Fitting an antibody to a response regulator receiver protein

A protein surface made of helices and loops poses a mixed chemical problem. Its nonpolar side chains favor burial, while its charged groups and exposed backbone give up water readily only if they find new partners. The target here is a response regulator receiver protein from Pseudodesulfovibrio, possibly a single domain of it, and the binder is an antibody Fv. All structures and outcomes come from computation, with no experimental measurement.

Target sequence: MLIVIASPRSQQLGTFLAQLKRLKGCELVFAPTASATLEIVRTGAPAFAIIDEGLPDADPLKLVTDIMMVNAMVNTAVVSPLTDEEFHEASEGLGILAAIPPTPDEEDGKRIAEIFSRFV

Starting design: VH: QVQLVQSGAEVKKPGSSVKVSCKASGGTFSDYVISWVRQAPGQGLEYLGWIKPSIGNAKYNEKFKGRVTITADKSTSTAYMELSSLRSEDTAVYYCARGSNEDGDIFGLDYWGQGTMVTVSS VL: DVVMTQSPLSLPVTLGQPASISCRSSQSVQDYSGENYLYWFQQRPGQSPRRLIYKASNRASGVPDRFSGSGSGTDFTLKISRVEAEDVGVYYCMQAYPLLWTFGQGTKLEIK

Backbone model:
Amino acid sequence: MLIVIASPRSQQLGTFLAQLKRLKGCELVFAPTASATLEIVRTGAPAFAIIDEGLPDADPLKLVTDIMMVNAMVNTAVVSPLTDEEFHEASEGLGILAAIPPTPDEEDGKRIAEIFSRFV
Amino acid sequence: QVQLVQSGAEVKKPGSSVKVSCKASGGTFSDYVISWVRQAPGQGLEYLGWIKPSIGNAKYNEKFKGRVTITADKSTSTAYMELSSLRSEDTAVYYCARGSNEDGDIFGLDYWGQGTMVTVSS
Amino acid sequence: DVVMTQSPLSLPVTLGQPASISCRSSQSVQDYSGENYLYWFQQRPGQSPRRLIYKASNRASGVPDRFSGSGSGTDFTLKISRVEAEDVGVYYCMQAYPLLWTFGQGTKLEIK
């Protein structure tokens, strides 16, 4: 299965991403911009996309919206500093599977991997 | 191939609710967005909202937010639209629609149900 | 809310002549990759709507090649190269970006 990592800082996510690589048949593809992410969604039909903050060309929730327009079967998780309540309100209707804290650790990686395993 | 079959016509009193069903056949139900659109007699098309059945999220036209609820049951391949606090201006034909994965356009409203007439009269 | 404005609202046409319908959106319907989420539908009398054009310029399966769509961003056009009797009905544009769908008012095409 293909997971797109939309992030300007993927080297800083190593501990978190290592847990995702434990998913059966998992392949990570990295995109440093929203434009690159959308091209991968269009051509590669990934199962999941992880949307980090700080992309130079998009707000994360806007990119989630655009991913849905290209392929609604792609499931998303978003890095956000918001509390659970704030995130739920801001992301209502977008179908985001999970929020990820801005400095995600090994435990966050295990949590996201478990959530993704339910949609394989 | 793909068919969307809707529930039958309904006559309702003001202040009540109506729930219209849309059963999909042909293809995988959760691969598509199911949309709801209405048309009052002699009027244009008006979008109500959509649901992504795979995870159950829905998005609504702000005009109807608070009165419309869209749900899906994956086990029966059926989507539902419920409109509450009915008024006479809610008298319309209600359509469900979905896109086609063949065109790579799952939001394109390729396939339309036959429509469900809902009449609200005092 | 994105507002979709069609012109004209009534379009009497002589059989065999071309027809053109304009649709303007109050905001761009274009995503980051340049894709335009603009759709055209035909509704014949007494029937459900039928998709004609998806993503501004792509003709849906089974739609005759006399129908074509063009435009980008906020301004879009549906053209019928030679109107036939079966083309009578109401034509709607619709935008679907970002995830709030809006129809134009409709253009009633009739044979004069």
């Amino acid at each position: 299965m293909l997971i797109v990592i939309a992030s300007p800082r993927s080297q800083q996510l190593g501990t978190f991403l290592a847990q995702l690589k434990r998913l059966k048949g998992c392949e990570l593809v990295f995109a440093p911009t929203a434009s690159a992410t959308l091209e991968i969604v269009r051509t590669g039909a990934p199962a999941f996309a992880i949307i980090d903050e700080g992309l130079p060309d998009a707000d994360p929730l806007k990119l989630v919206t655009d991913i849905m327009m290209v392929n609604a079967m792609v499931n998303t998780a978003v890095v956000s500093p918001l509390t659970d309540e704030e995130f739920h309100e801001a992301s209502e209707g977008l179908g985001i599977l999970a929020a990820i804290p801005p400095t995600p650790d090994e435990e966050d990686g295990k949590r996201i991997a478990e959530i993704f395993s339910r949609f394989v | 191939q793909v068919q969307l079959v809707q529930s039958g016509a309904e006559v309702k009193k003001p202040g009540s609710s109506v729930k219209v069903s849309c059963k999909a056949s042909g293809g995988t139900f959760s691969d598509y967005v199911i949309s709801w659109v209405r048309q009052a007699p002699g009027q244009g098309l008006e979008y109500l909202g959509w649901i992504k059945p795979s995870i159950g999220n829905a998005k609504y036209n702000e005009k109807f937010k608070g009165r419309v609820t869209i749900t899906a049951d994956k086990s029966t391949s059926t989507a539902y639209m419920e409109l509450s606090s009915l008024r006479s201006e809610d008298t319309a034909v209600y359509y469900c629609a979905r896109g086609s994965n063949e065109d790579g356009d799952i939001f394109g409203l390729d396939y339309w149900g036959q429509g469900t007439m809902v009449t609200v009269s005092s | 809310d994105v507002v979709m404005t069609q012109s004209p609202l009534s379009l009497p046409v002589t059989l065999g002549q071309p027809a053109s319908i304009s649709c303007r959106s109050s905001q761009s319907v274009q995503d980051y990759s340049g894709e335009n989420y603009l759709y055209w539908f035909q509704q014949r009398p007494g029937q459900s709507p039928r998709r004609l054009i998806y993503k501004a310029s792509n003709r849906a399966s089974g739609v005759p090649d006399r129908f074509s769509g063009s435009g980008s961003g906020t301004d879009f056009t549906l053209k019928i190269s030679r109107v036939e009797a079966e083309d009578v009905g109401v034509y709607y544009c619709m935008q679907a970006y970002p995830l709030l769908w809006t129809f134009g008012q409709g253009t009633k095409l009739e044979i004069k």

Antibody residues are marked VH or VL and numbered sequentially along each chain, and unmarked residues belong to the target. Each variant is compared with the parent, the best design so far.

The first variant is VH Asn57Ile + VH Ala58Tyr + VL Leu99Trp, in CDR-H2 and CDR-L3. The starting design cannot be placed reliably on the target, so what its residues touch is unknown. The variant's predicted grip on the target loosens. All three side chains grow, but their placement is too uncertain to reveal a cause.

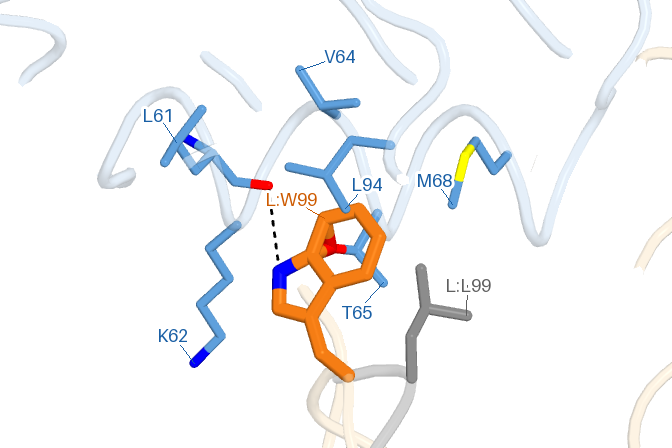
VL Leu99Trp near Thr65, Met68 and Leu94, with the old binder laid onto the new pose, the old side chain gray, the new one orange and target residues blue. These views use one predicted model apiece and draw its polar contacts as dashes; a bond that most other predictions lack is treated as absent in the text.

VH Ile106Ser + VL Pro98Ala makes a CDR-H3 side chain small and polar and removes a rigid ring from CDR-L3. The bottom line is poorer predicted binding. No dependable contacts emerge to explain it.

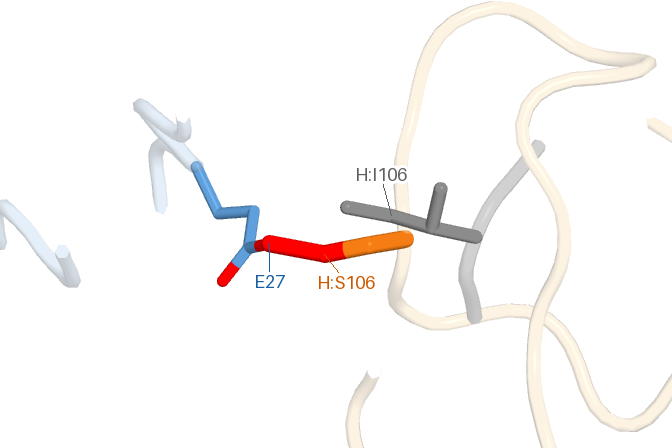
VH Ile106Ser near Glu27, with the old binder laid onto the new pose.

VH Ile55Ser + VL Asp31His puts a hydroxyl in CDR-H2 and removes a negative charge from CDR-L1. The computed consequence is weakened binding. Lost nonpolar surface could matter, but the binding geometry remains unresolved.

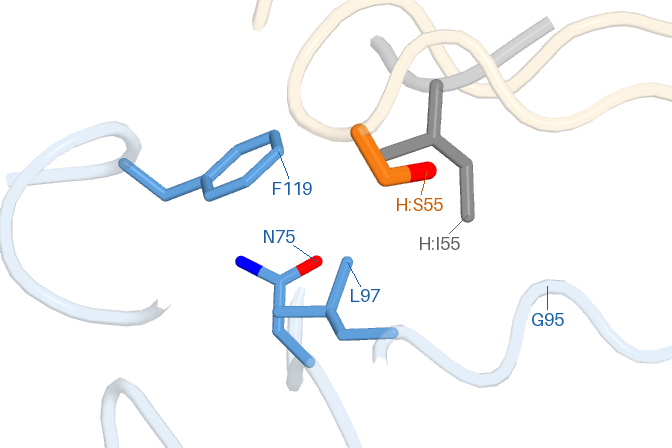
VH Ile55Ser with Asn75, Gly95, Leu97 and Phe119.

VH Lys52Gln + VH Ile55Ala takes a positive charge and some bulk from CDR-H2. The takeaway is that modelled binding deteriorates. Without a trustworthy pose, neither edit can be singled out.

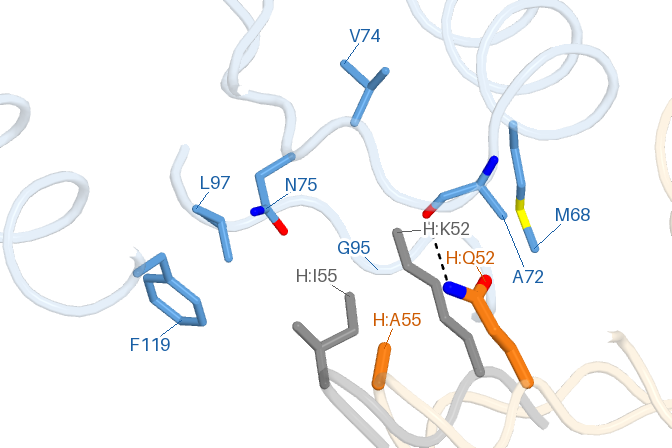
VH Lys52Gln + VH Ile55Ala with Met68, Ala72, Gly95 and Leu97.

VH Asp31Trp + VL Tyr37Val adds an aromatic side chain to CDR-H1 and removes one from CDR-L1. For this variant, binding is expected to deteriorate. Its contacts are also uncertain, and the starting design remains the parent.

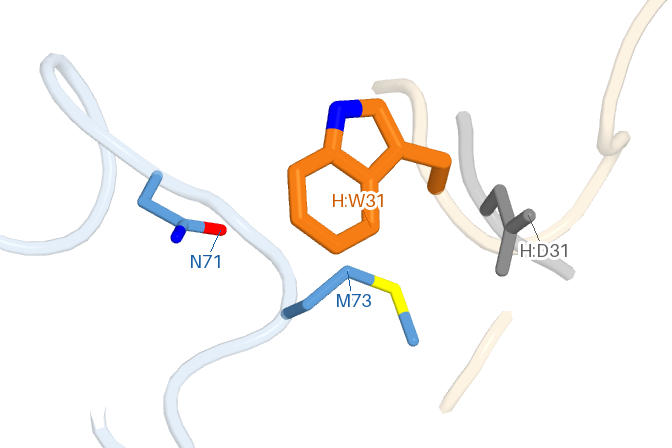
VH Asp31Trp with Asn71 and Met73.

VH Asp103Tyr + VH Gly104Arg + VL Tyr32Phe makes CDR-H3 more positive and removes a hydroxyl from CDR-L1. The predicted grip tightens, and this variant becomes the parent.

The antibody now has a defined pose. VH Arg104 hydrogen-bonds to the backbone of Arg42, VL Phe32 rests against Ser35, Leu38, Asp57 and Ala58, and VH Tyr103 makes no lasting contact. Arginine offers a long reach to backbone oxygen, and a phenyl ring suits a leucine neighbor. Either may help, but their contributions cannot be separated.

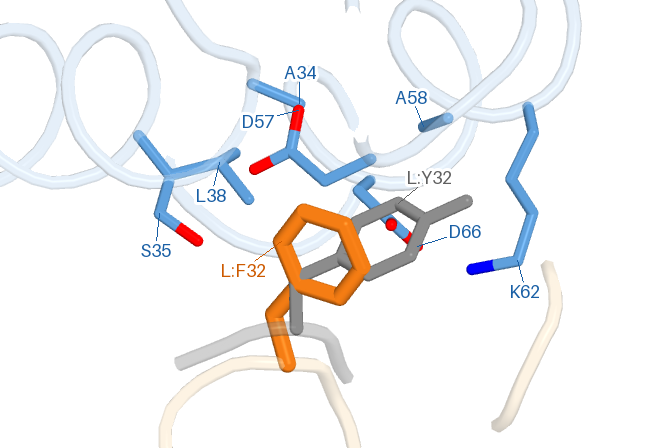
VL Tyr32Phe with Ser35, Leu38, Asp57 and Ala58.

VH Ile106Tyr + VL Pro98Gly replaces an isoleucine lying against Asn71 and Ala72 and a proline that grazes Thr65 and Met69. The bottom line is improved binding in the model, and both edits are carried forward.

VH Tyr106 keeps the old contacts, extends to Met73 and hydrogen-bonds to Asn71. VL Gly98 still only brushes the target, while VL Tyr97 loses its contact with Met69. The tyrosine plausibly suits this partly polar loop, although added flexibility in CDR-L3 may also contribute.

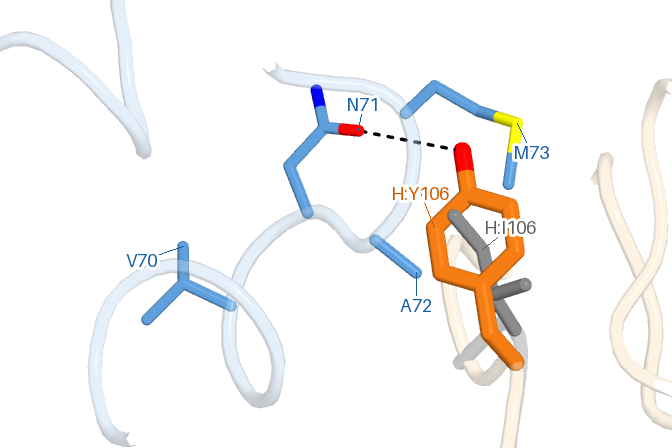
VH Ile106Tyr with Val70, Asn71, Ala72 and Met73.

VH Arg104Gly + VH Tyr106Trp enlarges that ring on Asn71, Ala72 and Met73 and removes the arginine, which in this parent only skims Val41, Arg42, Ala45, Val70 and Asn71. The predicted consequence is weakened binding.

VH Gly104 has no stable contact. VH Trp106 covers the same residues as tyrosine, but its hydrogen bond goes to the Val70 backbone instead of Asn71. The larger ring may fit less well, though this pair alone cannot show which edit is responsible.

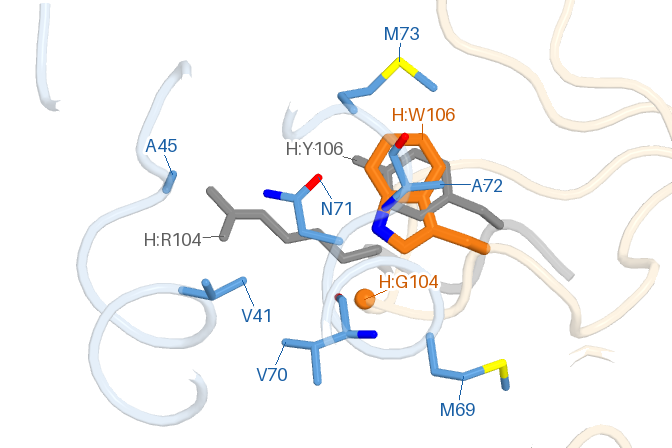
VH Arg104Gly + VH Tyr106Trp with Val41, Val70, Asn71, Ala72 and Met73.

VH Arg104Leu + VH Phe107Trp + VL Gly98Trp changes the same arginine, a phenylalanine seated on Met68, Met69 and Ala72, and the glycine beside Thr65 and Met69. The takeaway is that predicted binding deteriorates sharply. No reliable pose survives. Two new indole rings may crowd the region around the methionines.

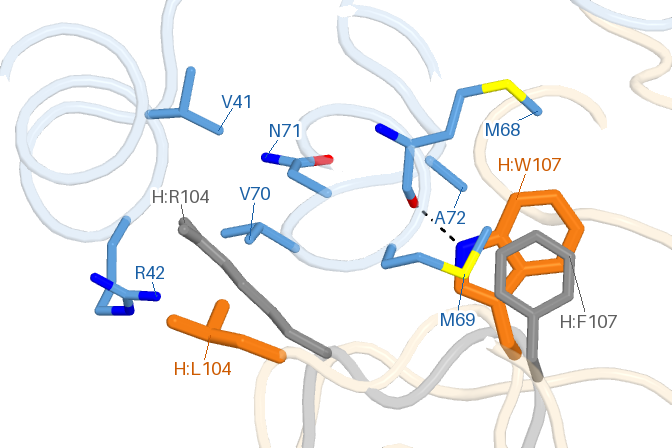
VH Arg104Leu + VH Phe107Trp with Arg42, Met68, Met69 and Ala72.

VH Trp50Tyr + VL Leu99Asp alters two residues that meet Met68, with the leucine also covering Thr65 and Met69. For this variant, binding is expected to be far poorer, and the pose becomes uncertain. Burying a carboxylate against methionines would be costly, and the smaller aromatic ring may also cover Met68 less well.

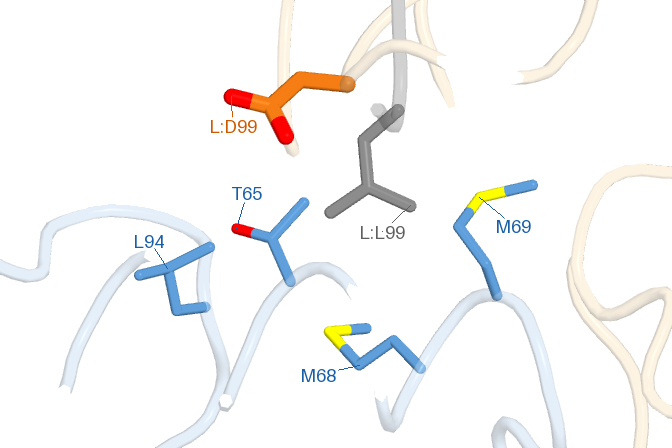
VL Leu99Asp with Thr65, Met68, Met69 and Leu94, the variant laid onto the parent's pose.

VH Asn57Leu + VH Tyr106Phe + VH Phe107Val replaces an asparagine that hydrogen-bonds to the Gly93 backbone and touches Gly95, along with both rings lying on the stretch from Met68 to Met73. The modelled grip loosens greatly, leaving no dependable pose. The new side chains cannot make the hydrogen bonds to Gly93 and Asn71, and valine lacks phenylalanine's reach, so several losses may add up.

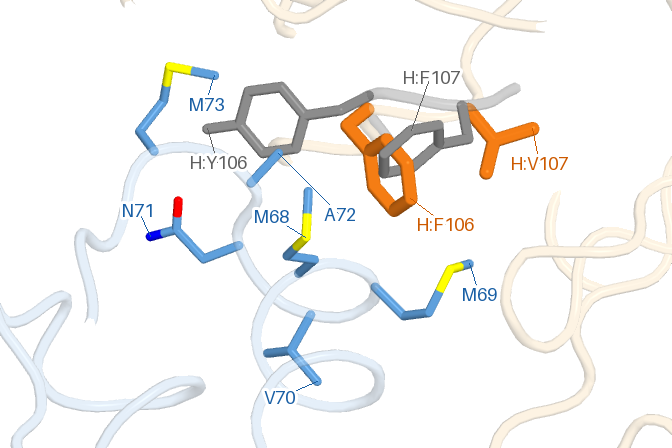
VH Tyr106Phe + VH Phe107Val with Met68 through Met73, the variant laid onto the parent's pose.

VH Ile55Val + VL Trp101Phe trims an isoleucine in glancing contact with Asn75, Gly95, Leu97 and Phe119, and a tryptophan with no persistent target contact. The bottom line is improved predicted binding, and this variant becomes the parent.

VH Val55 settles against Gly95 and Leu97, while VL Phe101 still does not engage the target. VH Asn57 gains contact with Leu94, and VL Tyr97 regains Met69. Meanwhile VH Tyr106 loses its hydrogen bond to Asn71, and VH Phe107 leaves Met69. One or both smaller side chains may let the antibody reseat itself.

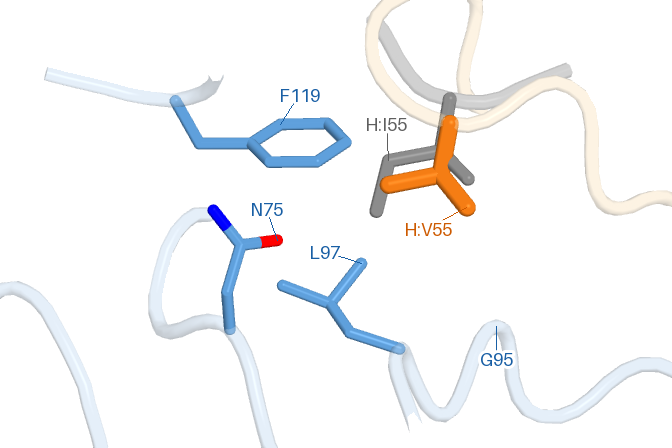
VH Ile55Val with Asn75, Gly95, Leu97 and Phe119.

VH Asp31Ser + VL Leu99Tyr changes an aspartate that just reaches Met73 and the leucine on Thr65, Met68 and Met69. The computed consequence is greatly weakened binding, with no settled pose. Tyrosine may be too bulky against this helix, although the serine's effect is not isolated.

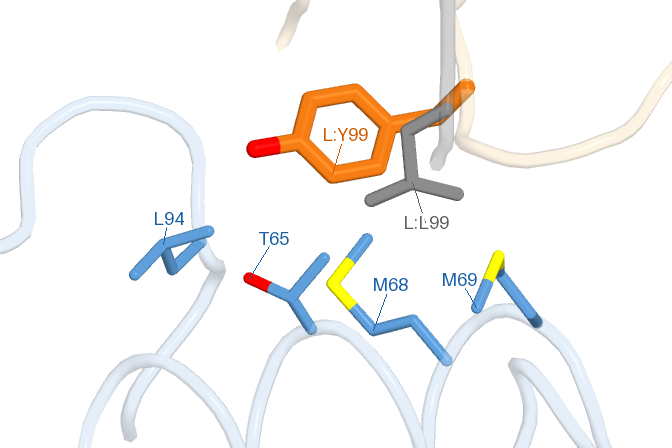
VL Leu99Tyr with Thr65, Met68, Met69 and Leu94.

VH Arg104Gly + VL Ala60Asp removes the arginine, which in this parent bonds to the Arg42 backbone, and changes a CDR-L2 alanine with no regular target contact. The takeaway is that predicted binding holds about steady, and the parent is retained.

VH Gly104 grazes Val70, and VH Lys52 gains packing against Ala72. The arginine's hydrogen bond therefore seems dispensable or readily offset, which points toward VH Tyr106Trp as the likelier cause of the earlier loss with this glycine.

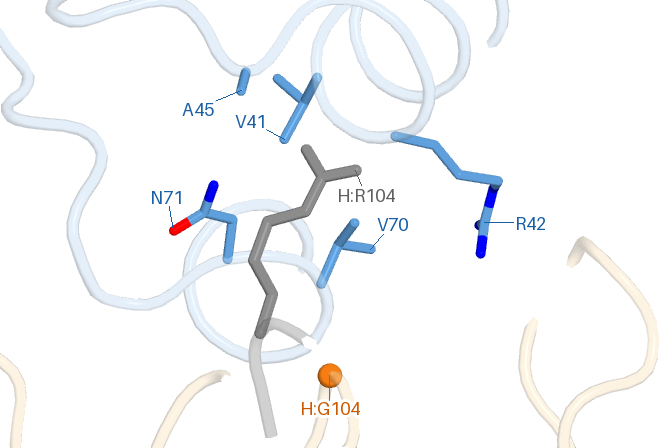
VH Arg104Gly with Val41, Arg42, Ala45, Val70 and Asn71.

VH Lys52Tyr + VL Tyr37Leu + VL Leu99Ile alters three contacting residues. The lysine bonds to the Ala72 backbone and lies against Met73, the tyrosine covers Met69 and bonds to its backbone, and the leucine meets Thr65, Met68 and Met69. For this variant, binding is expected to deteriorate severely. Its pose is unresolved, but both backbone hydrogen bonds are probably lost, and isoleucine's different branching may fit the helix poorly.

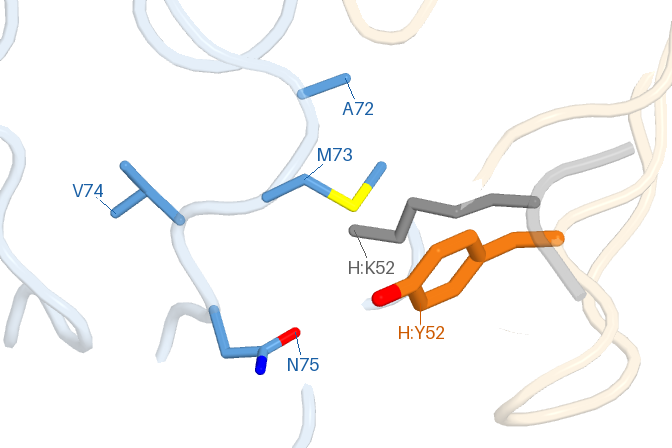
VH Lys52Tyr with Ala72, Met73, Val74 and Asn75, the variant laid onto the parent's pose.

The best design overall carries VH Ile55Val + VH Asp103Tyr + VH Gly104Arg + VH Ile106Tyr + VL Tyr32Phe + VL Pro98Gly + VL Trp101Phe. It is predicted to bind far better than the starting design, through a confidently modelled interface.

Final design: VH: QVQLVQSGAEVKKPGSSVKVSCKASGGTFSDYVISWVRQAPGQGLEYLGWIKPSVGNAKYNEKFKGRVTITADKSTSTAYMELSSLRSEDTAVYYCARGSNEYRDYFGLDYWGQGTMVTVSS VL: DVVMTQSPLSLPVTLGQPASISCRSSQSVQDFSGENYLYWFQQRPGQSPRRLIYKASNRASGVPDRFSGSGSGTDFTLKISRVEAEDVGVYYCMQAYGLLFTFGQGTKLEIK

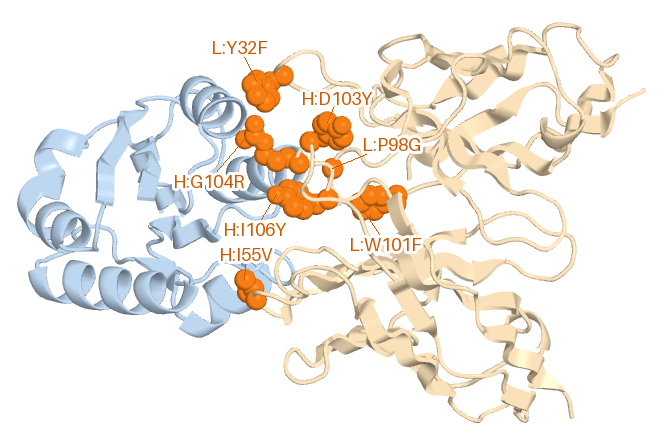
The final complex, with the target pale blue, the antibody pale orange and side chains that differ from the start as orange spheres.

The predictions favor a binder that covers the target's nonpolar surface closely and supplies hydrogen bonds to the nearby backbone. VH Trp50, VL Tyr37, VL Tyr97 and VL Leu99 share the helical patch of Thr65, Met68 and Met69, with VL Phe32 on Leu38. The rings of VH Tyr106 and VH Phe107 cover the loop around Ala72, and the compact VH Val55 fits against Gly95 and Leu97. Hydrogen-bond donors suit VH Lys52, VH Asn57 and VL Tyr37, which reach the backbones of Ala72, Gly93 and Met69 respectively, whereas VH Arg104 appears optional.

The changes to avoid, with the caution that each comes alongside other edits, are replacing those three donors, putting tryptophan at VH 106, VH 107 or VL 98, and shrinking VH 55 to alanine or serine. At VL 99 the predictions favor keeping leucine, since every variant with a charged, aromatic or differently branched replacement fares worse.